Mutating a minibinder against a BACK domain-containing protein

The target was a BACK domain-containing protein from the tunicate Oikopleura dioica, and the sequence used may represent just one of its domains.

Target sequence: MRNAKHCLGLYKNQPTSVGCYKWNHQKAETLSATGWIALPDHPKRISDHSLVGLENQSMLLIGGADYGNWGAAQTGIWQLKDENWNQIGELMQANNHGSAIYIGRSIYYFGHVSKAIQRLDFNETEEFQNVEEIGNQRVNNYLPVLFQTVSNYGSH

The starting design, a 64-residue minibinder, had the sequence: MAGIQIFETIFEAKSGELVLLQVFTTKNPDKLFVRFTFIKKGISKTETYTKEELAKKLEEYINQ

Predicted complex (target, then binder):
């Protein structure tokens, strides 16, 4: 069913899965008290994206690989809000396998394909404003050994 | 002090230093327990931050 931790996020404060239902990379579902409930399909066959919950009852889907286009790394910043998907912006550098954290009024996106660290800025009502490259990430110099002493690798 | 780890990444500061960032929950939902490990120097700095304080510190270390 759901195989990858990267496809889980929070939408309206509920665990939400996008793009990890077996071979259906467009399927979105949210976990309610009575079980998984369908949400609108994401417009792309997406994987290796990042999901970030916002306080305004929405969820962002950032980057990823488009399986409908040879696994092309994506620039898209997509928002699920009011049961609708909309593209609200673009990363400066296409990326998949990114890690994202929402702190302050910004999302810090640490990419895998592009080494750029990208900051997505939001105003006080969580409307997307800007993307800025603020640094570089060095991924290839640190092998899995650095992460093997903490057992949270691959856990949800 | 440390709760559940909710984020981890490695980045390179402008100086060329490699920094491991680990973020953990705390009992206070407004505070995060944060460890920055400066890999080349072999030292770690651990502190509790609000999200805004963490954002400022992260950018400080990226630019260090």
């Amino acid at each position: 069913m759901r195989n990858a931790k990267h496809c889980l996020g929070l939408y309206k404060n509920q665990p939400t899965s996008v793009g990890c239902y077996k071979w259906n990379h467009q399927k979105a579902e949210t976990l309610s008290a009575t079980g998984w409930i369908a949400l609108p399909d994401h417009p792309k066959r997406i994987s290796d994206h990042s999901l970030v919950g916002l306080e305004n009852q929405s969820m962002l889907l950032i980057g990823g690989a488009d399986y409908g286009n040879w696994g092309a790394a994506q620039t898209g910043i997509w928002q699920l809000k009011d049961e609708n998907w909309n593209q609200i912006g673009e990363l400066m550098q296409a990326n998949n396998h990114g890690s994202a954290i929402y702190i302050g009024r910004s999302i810090y996106y640490f990419g895998h394909v592009s080494k750029a660290i990208q900051r997505l800025d939001f105003n006080e009502t969580e409307e997307f404003q800007n993307v800025e490259e603020i640094g570089n990430q060095r991924v290839n110099n640190y092998l899995p050994v650095l992460f093997q002493t903490v057992s949270n690798y691959g856990s949800h | 002090m440390a709760g559940i780890q909710i984020f981890e990444t490695i980045f390179e500061a402008k100086s060329g230093e490699l920094v491991l960032l680990q973020v953990f929950t705390t009992k206070n939902p407004d505070k995060l327990f944060v460890r920055f490990t400066f890999i080349k120097k072999g030292i770690s700095k651990t502190e509790t931050y609000t999200k805004e304080e963490l954002a400022k510190k992260l950018e400080e270390y990226i630019n260090q």

The site lay mainly on the target's strands, where the nonpolar Ile101, Ile103, Phe110, Ile117 and Ile134 were joined by Ser99, Tyr108 and Arg119, with a loop carrying Gln137 and Arg138 alongside. The binder met this surface chiefly with its first strand and its helix. All structures and binding effects described here were predicted by computation, and none was measured. Each mutant was made from, and compared with, the best design so far, called the baseline.

1. The first mutant had aspartate in place of Glu59, on the binder's helix. The glutamate formed a salt bridge with the target's Arg119, hydrogen-bonded to Tyr108, and packed against Tyr108 and Ile134. In the prediction, this mutant looked like a long step backward, and it was set aside. No reliable bound arrangement emerged. Aspartate keeps the charge but is one methylene shorter, so it probably could not reach the same partners.

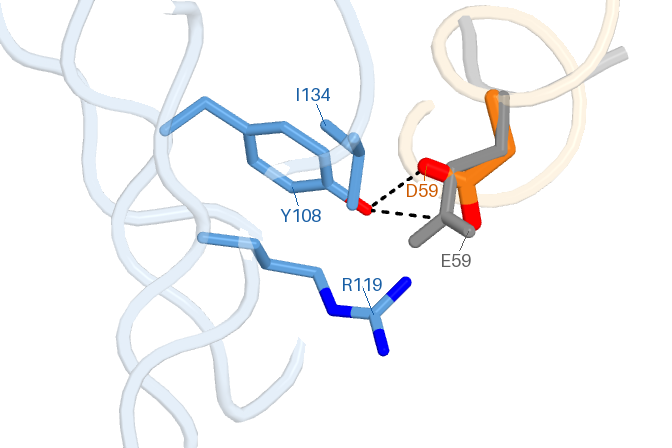
Aspartate in place of Glu59 is shown near Tyr108, Arg119 and Ile134, with the old side chain gray, the new one orange and target residues blue, as in all the close-ups. Here and below, any dashes link polar atoms that lie close in one sampled model; only those that persist from model to model count as bonds in the text.

2. Glutamine was put in place of Glu8, a residue of the binder's first strand that only grazed the target's Ser99 and Phe147. The change seemed to do little to predicted binding, and the baseline stood. The binder shifted, and the glutamine brushed Ser99 and Val150. With such marginal contact, the charge here apparently mattered little.

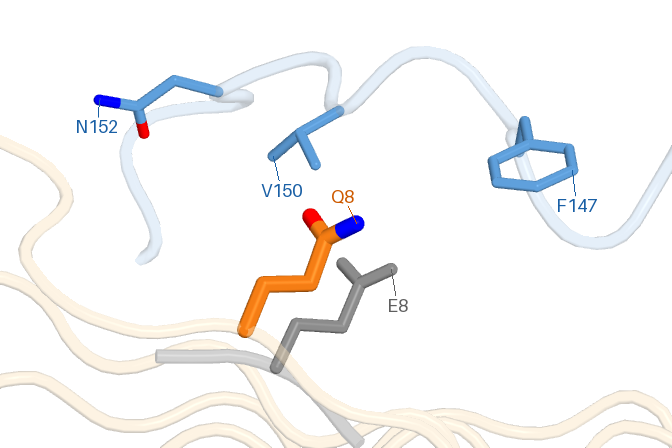
Glutamine in place of Glu8 is shown with the target's Phe147, Val150 and Asn152.

3. This mutant combined phenylalanine in place of Leu18 with arginine in place of Glu59. Leu18, on the second strand, had no consistent contact with the target, while Glu59 paired with the target's Arg119. The mutations greatly weakened predicted binding and were dropped. The model could not place the binder with confidence. A positive charge facing Arg119 was a plausible cause, although a contribution from the phenylalanine could not be excluded.

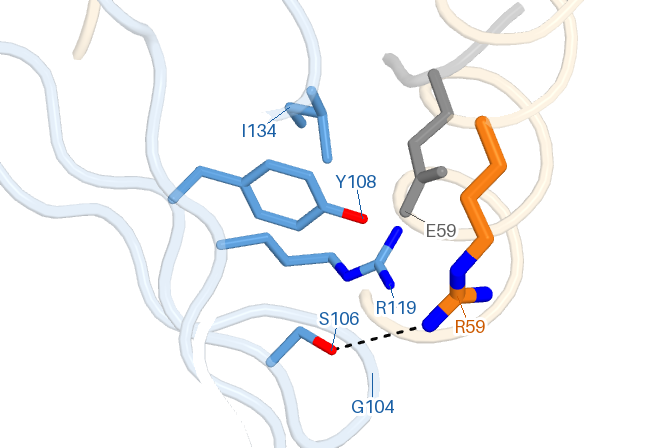
Arginine in place of Glu59 is shown with the target's Tyr108, Arg119 and Ile134.

4. Leucine was tried in place of Gln5, a binder loop residue with no lasting hold on the target. The computed result looked like a wash, so glutamine stayed. The leucine just reached the target's Phe147, and so glancing a contact presumably buried too little nonpolar surface to count.

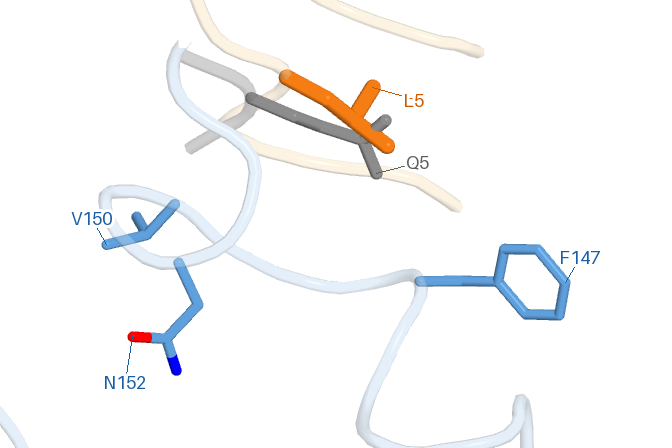
Leucine in place of Gln5 is shown with the target's Phe147, Val150 and Asn152.

5. Arginine was put in place of Phe11, which projected from the first strand to pack against the target's Phe110. The change seemed to hurt predicted binding badly and was not kept. No dependable model of the complex resulted. The likely reason was that a charged group, costly to strip of water, had replaced an aromatic ring on a nonpolar patch.

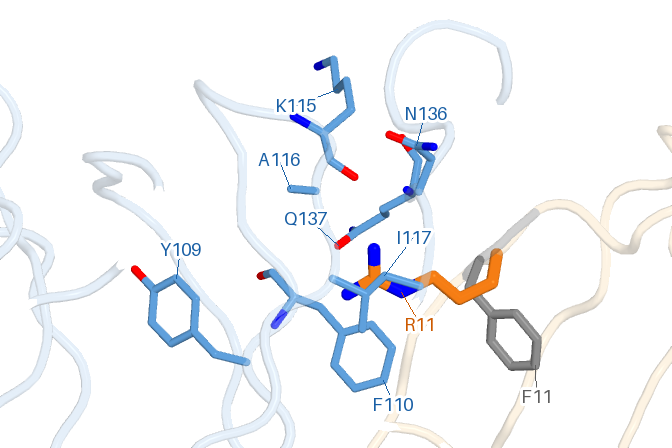
Arginine in place of Phe11 is shown, with the mutant laid onto the baseline's pose, near the target's Phe110, Lys115 and Ile117.

6. Leucine in place of Gln5 returned, now with tyrosine in place of Val23. Gln5 made no regular contact, whereas Val23, on the second strand, rested against the target's Ile101. The pair sharply weakened binding in the model and was discarded. The binder's position became uncertain. Since the leucine alone had been neutral, the tyrosine was the probable cause, its ring perhaps too large for the space beside Ile101.

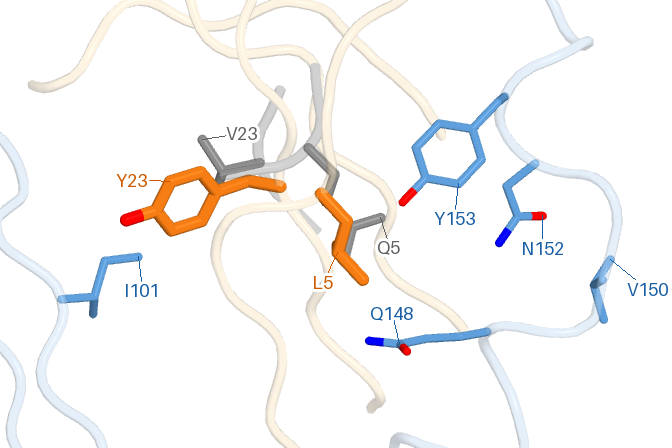
Leucine in place of Gln5 and tyrosine in place of Val23 are shown with target residues including Ile101, Val150 and Tyr153.

7. The next mutant carried histidine in place of Gln5 and methionine in place of Phe7. Unlike Gln5, Phe7 sat well within the interface, lying on the target's Ser99, Ala100, Ile101 and Phe110. By the calculation, this mutant looked like a large setback, and the baseline remained. It yielded no convincing bound structure. Flexible methionine may have packed poorly on this patch, but neither mutation was tested alone.

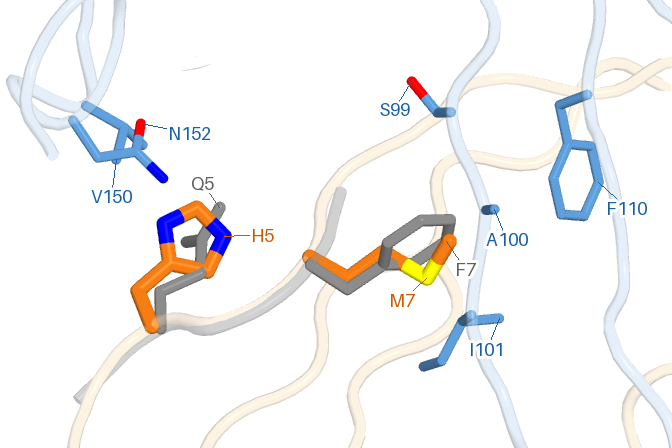
Methionine in place of Phe7 and histidine in place of Gln5 are shown, laid onto the baseline's pose, with the target's Ser99, Ile101, Phe110 and Val150.

8. Two mutations were made on the first strand, valine in place of Thr9 and alanine in place of Glu12. Thr9 packed against the target's Phe110, and Glu12 lay along Arg138 and formed a salt bridge with it. The changes seemed to help predicted binding, and this mutant became the baseline. The binder shifted, with Val9 still on Phe110 and Ala12 against Gln137 and Arg138. Valine has threonine's shape with a methyl for the hydroxyl, which may have suited the aromatic ring, and alanine may have let the strand settle against the target's loop. The credit could not be divided, but the salt bridge was evidently dispensable.

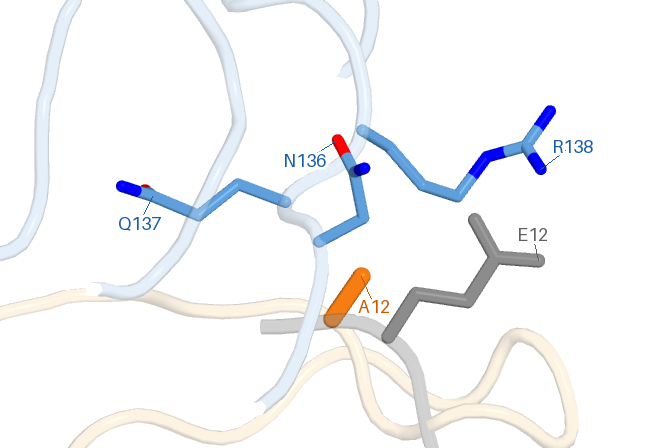
Alanine in place of Glu12 is shown with the target's Asn136, Gln137 and Arg138.

9. Glutamine was put in place of Ile62, which lay near the end of the helix against the target's Ile117 and Ile134. The mutation was predicted to weaken binding severely and was rejected. The model no longer settled on a trustworthy complex. A polar amide was probably a poor substitute for branched hydrocarbon between two isoleucines.

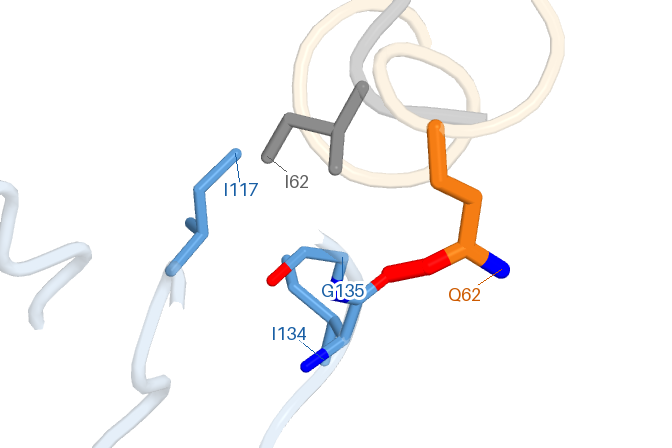
Glutamine in place of Ile62 is shown with the target's Ile117, Ile134 and Gly135.

10. This mutant had alanine in place of Glu59 and valine in place of Ile62. Between them, the original helix residues engaged the target's Tyr108, Ile117, Arg119 and Ile134. The modelled result looked like a major step backward, so both were retained. No bound position could be assigned with confidence. Alanine can form neither the salt bridge nor the side-chain hydrogen bond, which might alone have explained the loss, so the effect of valine remained unknown.

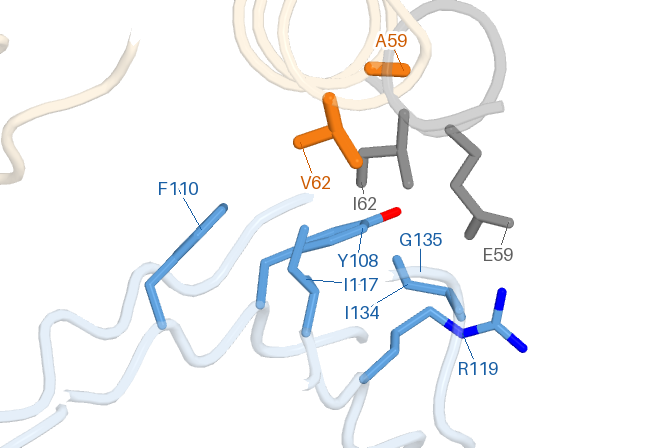
Valine in place of Ile62 and alanine in place of Glu59 are shown with the target's Tyr108, Ile117, Arg119 and Ile134.

11. Leucine was tried in place of Phe7, the first-strand residue that had lain across the target's Ser99, Ala100, Ile101 and Phe110. The change seemed to help in the prediction and was carried into the baseline. Leu7 touched only Ser99 and Ile101, and as the binder shifted, its Phe11 and Leu58 also left the target's Phe110. However, the backbone of Ala12 gained a hydrogen bond to the backbone of the target's Asn136. The smaller side chain may have allowed the strand to seat better, repaying the lost packing.

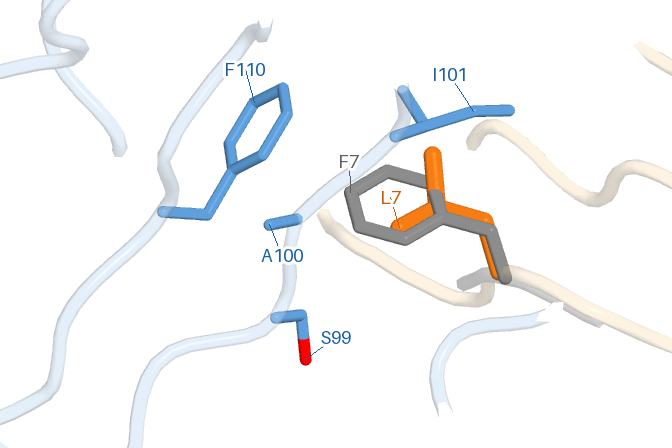
Leucine in place of Phe7 is shown, with the old binder laid onto the new pose, beside the target's Ser99, Ala100, Ile101 and Phe110.

12. Threonine was put in place of Ile10, a first-strand residue that by now only skimmed the target's Gln137. The mutation improved predicted binding and joined the baseline. Threonine made the same faint contact, so the contacts did not explain the gain. Possibly a polar side chain that still favors a strand was better suited to a position so little engaged.

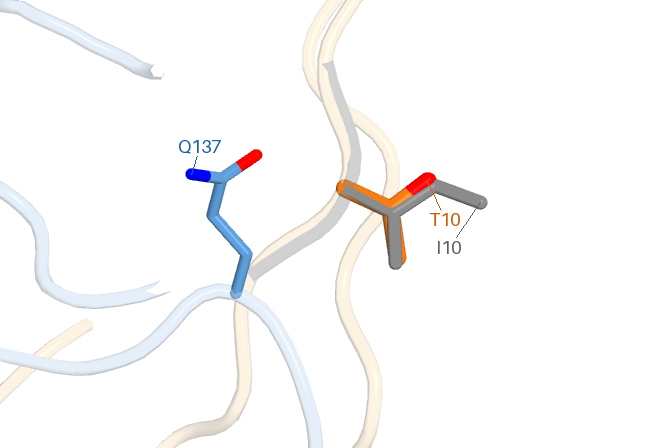
Threonine in place of Ile10 is shown with the target's Gln137.

13. The helix received phenylalanine in place of Leu54 and tyrosine in place of Glu59. Leu54 packed against the target's Ile103, and Glu59 still held Tyr108, Arg119 and Ile134. Computationally, the mutant looked like a steep decline, and it went no further. The binding geometry was left unresolved. Tyrosine gave up the charge that complemented Arg119, and either ring may have crowded the interface, but their effects were not separated.

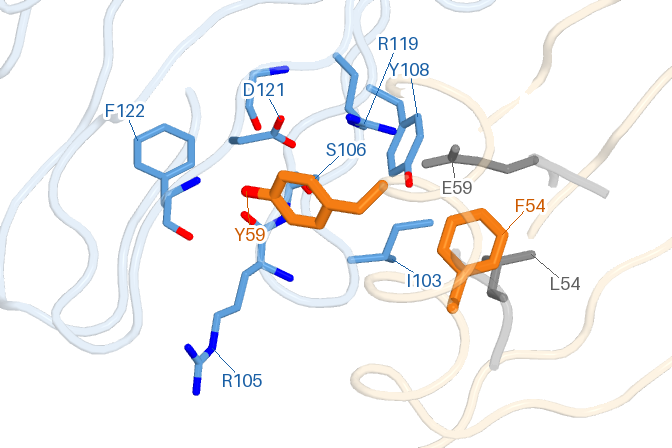
Tyrosine in place of Glu59 and phenylalanine in place of Leu54 are shown, laid onto the baseline's pose, with the target's Ile103, Tyr108 and Arg119.

14. Alanine in place of Val9 was combined with lysine in place of Ile43. Val9 sat on the target's Phe110, while Ile43, on the fourth strand, had no persistent target contact. The changes seemed to hurt predicted binding considerably and were abandoned. Ala9 still touched Phe110, and Lys43 remained uninvolved. The binder's Ile6 and Leu7 picked up Ile101 and Phe110, respectively, while Glu59 lost its packing against Arg119. Alanine may have covered Phe110 too thinly, or lysine may have disturbed the binder's own fold.

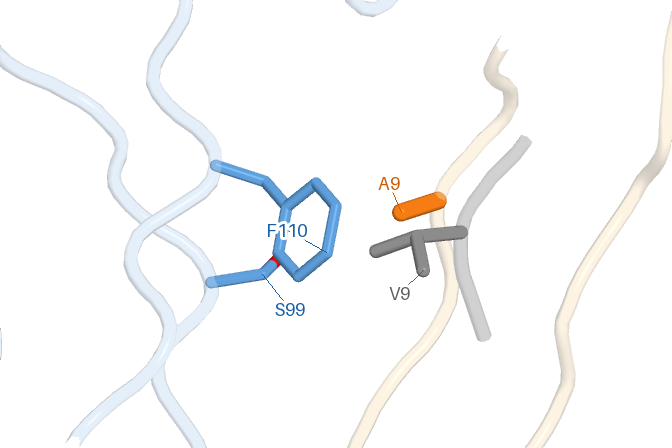
Alanine in place of Val9 is shown with the target's Ser99 and Phe110.

15. This mutant had glutamine in place of Leu54 and phenylalanine in place of Leu58. These leucines, a helical turn apart, lay against the target's Ile103 and Tyr108, respectively. The mutations greatly weakened computed binding, and the baseline was unchanged. No credible placement of the binder was found. Polarity beside Ile103, added bulk beside Tyr108, or both could have been responsible.

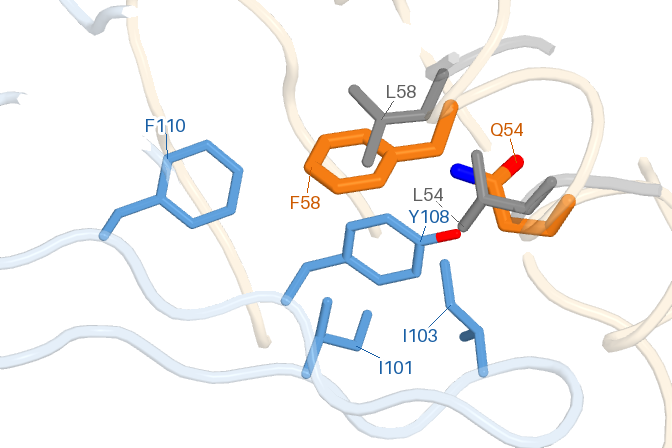
Phenylalanine in place of Leu58 and glutamine in place of Leu54 are shown, laid onto the baseline's pose, with the target's Ile101, Ile103, Tyr108 and Phe110.

16. Isoleucine was put in place of Val9, the binder's first-strand contact with the target's Phe110. In the prediction, the mutant looked like a big step backward, and valine stayed. Ile9 still packed on Phe110, but the binder moved. Its Leu7 traded Ser99 and Ile101 for Phe110, and Ala12 lost the target's Val139, while Thr10 gained a backbone hydrogen bond with Arg138 and Leu18 came to rest on that arginine. One extra methylene apparently pushed the strand into a less favorable position, despite the new contacts.

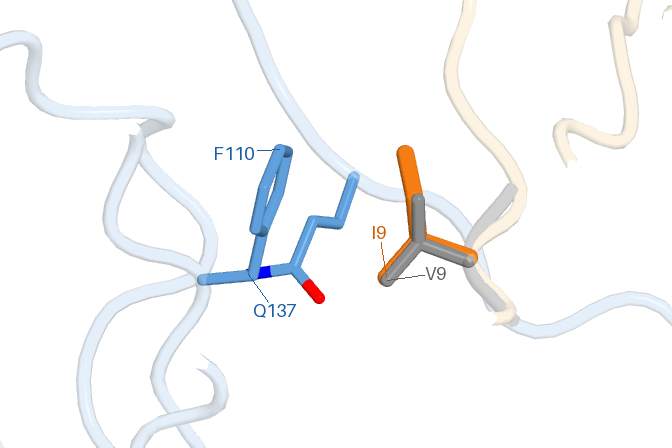
Isoleucine in place of Val9 is shown, with the old binder laid onto the new pose, near the target's Phe110 and Gln137.

The best design was therefore mutant 12, which carried leucine in place of Phe7, valine in place of Thr9, threonine in place of Ile10 and alanine in place of Glu12. It was predicted to bind far better than the starting design, and its interface was modelled with confidence.

Final sequence: MAGIQILEVTFAAKSGELVLLQVFTTKNPDKLFVRFTFIKKGISKTETYTKEELAKKLEEYINQ

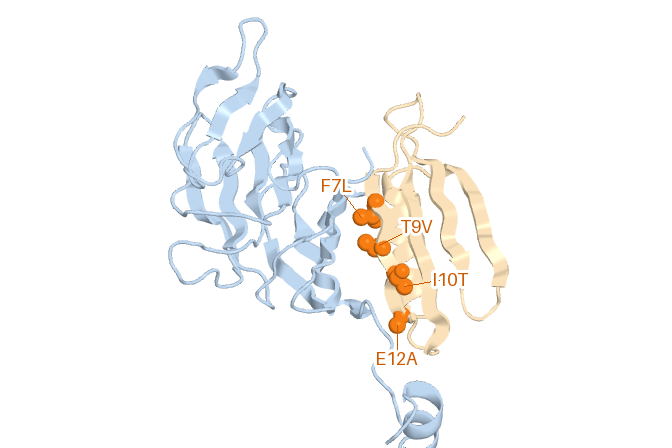
The whole final complex is shown with the target pale blue, the binder pale orange, and the side chains that differ from the start as orange spheres.

On the binder's strands, the predictions favored closely fitted nonpolar side chains: Leu7 on the target's Ser99 and Ile101, Val9 on Phe110, Val23 on Ile101, and Phe11, which finished against Ile117. They favored threonine at the lightly engaged position 10, and the small Ala12 lay against Arg138 and Val139 with its backbone bonded to Asn136. Positions 5 and 8 each tolerated a substitution without benefit.

On the helix, the predictions favored leaving the original contacts intact, with Lys51, Leu54 and Ala55 on the target's Ile103, Ala55 and Leu58 on Tyr108, and Ile62 on Ile117 and Ile134. Position 59 appeared to need both the charge and the length of glutamate to engage Arg119 and Tyr108, since every mutant that replaced it fared far worse. The changes to avoid, by these calculations, were shortening that glutamate, placing arginine at 11 or glutamine at 62, and adding bulk at 9 or, probably, at 23.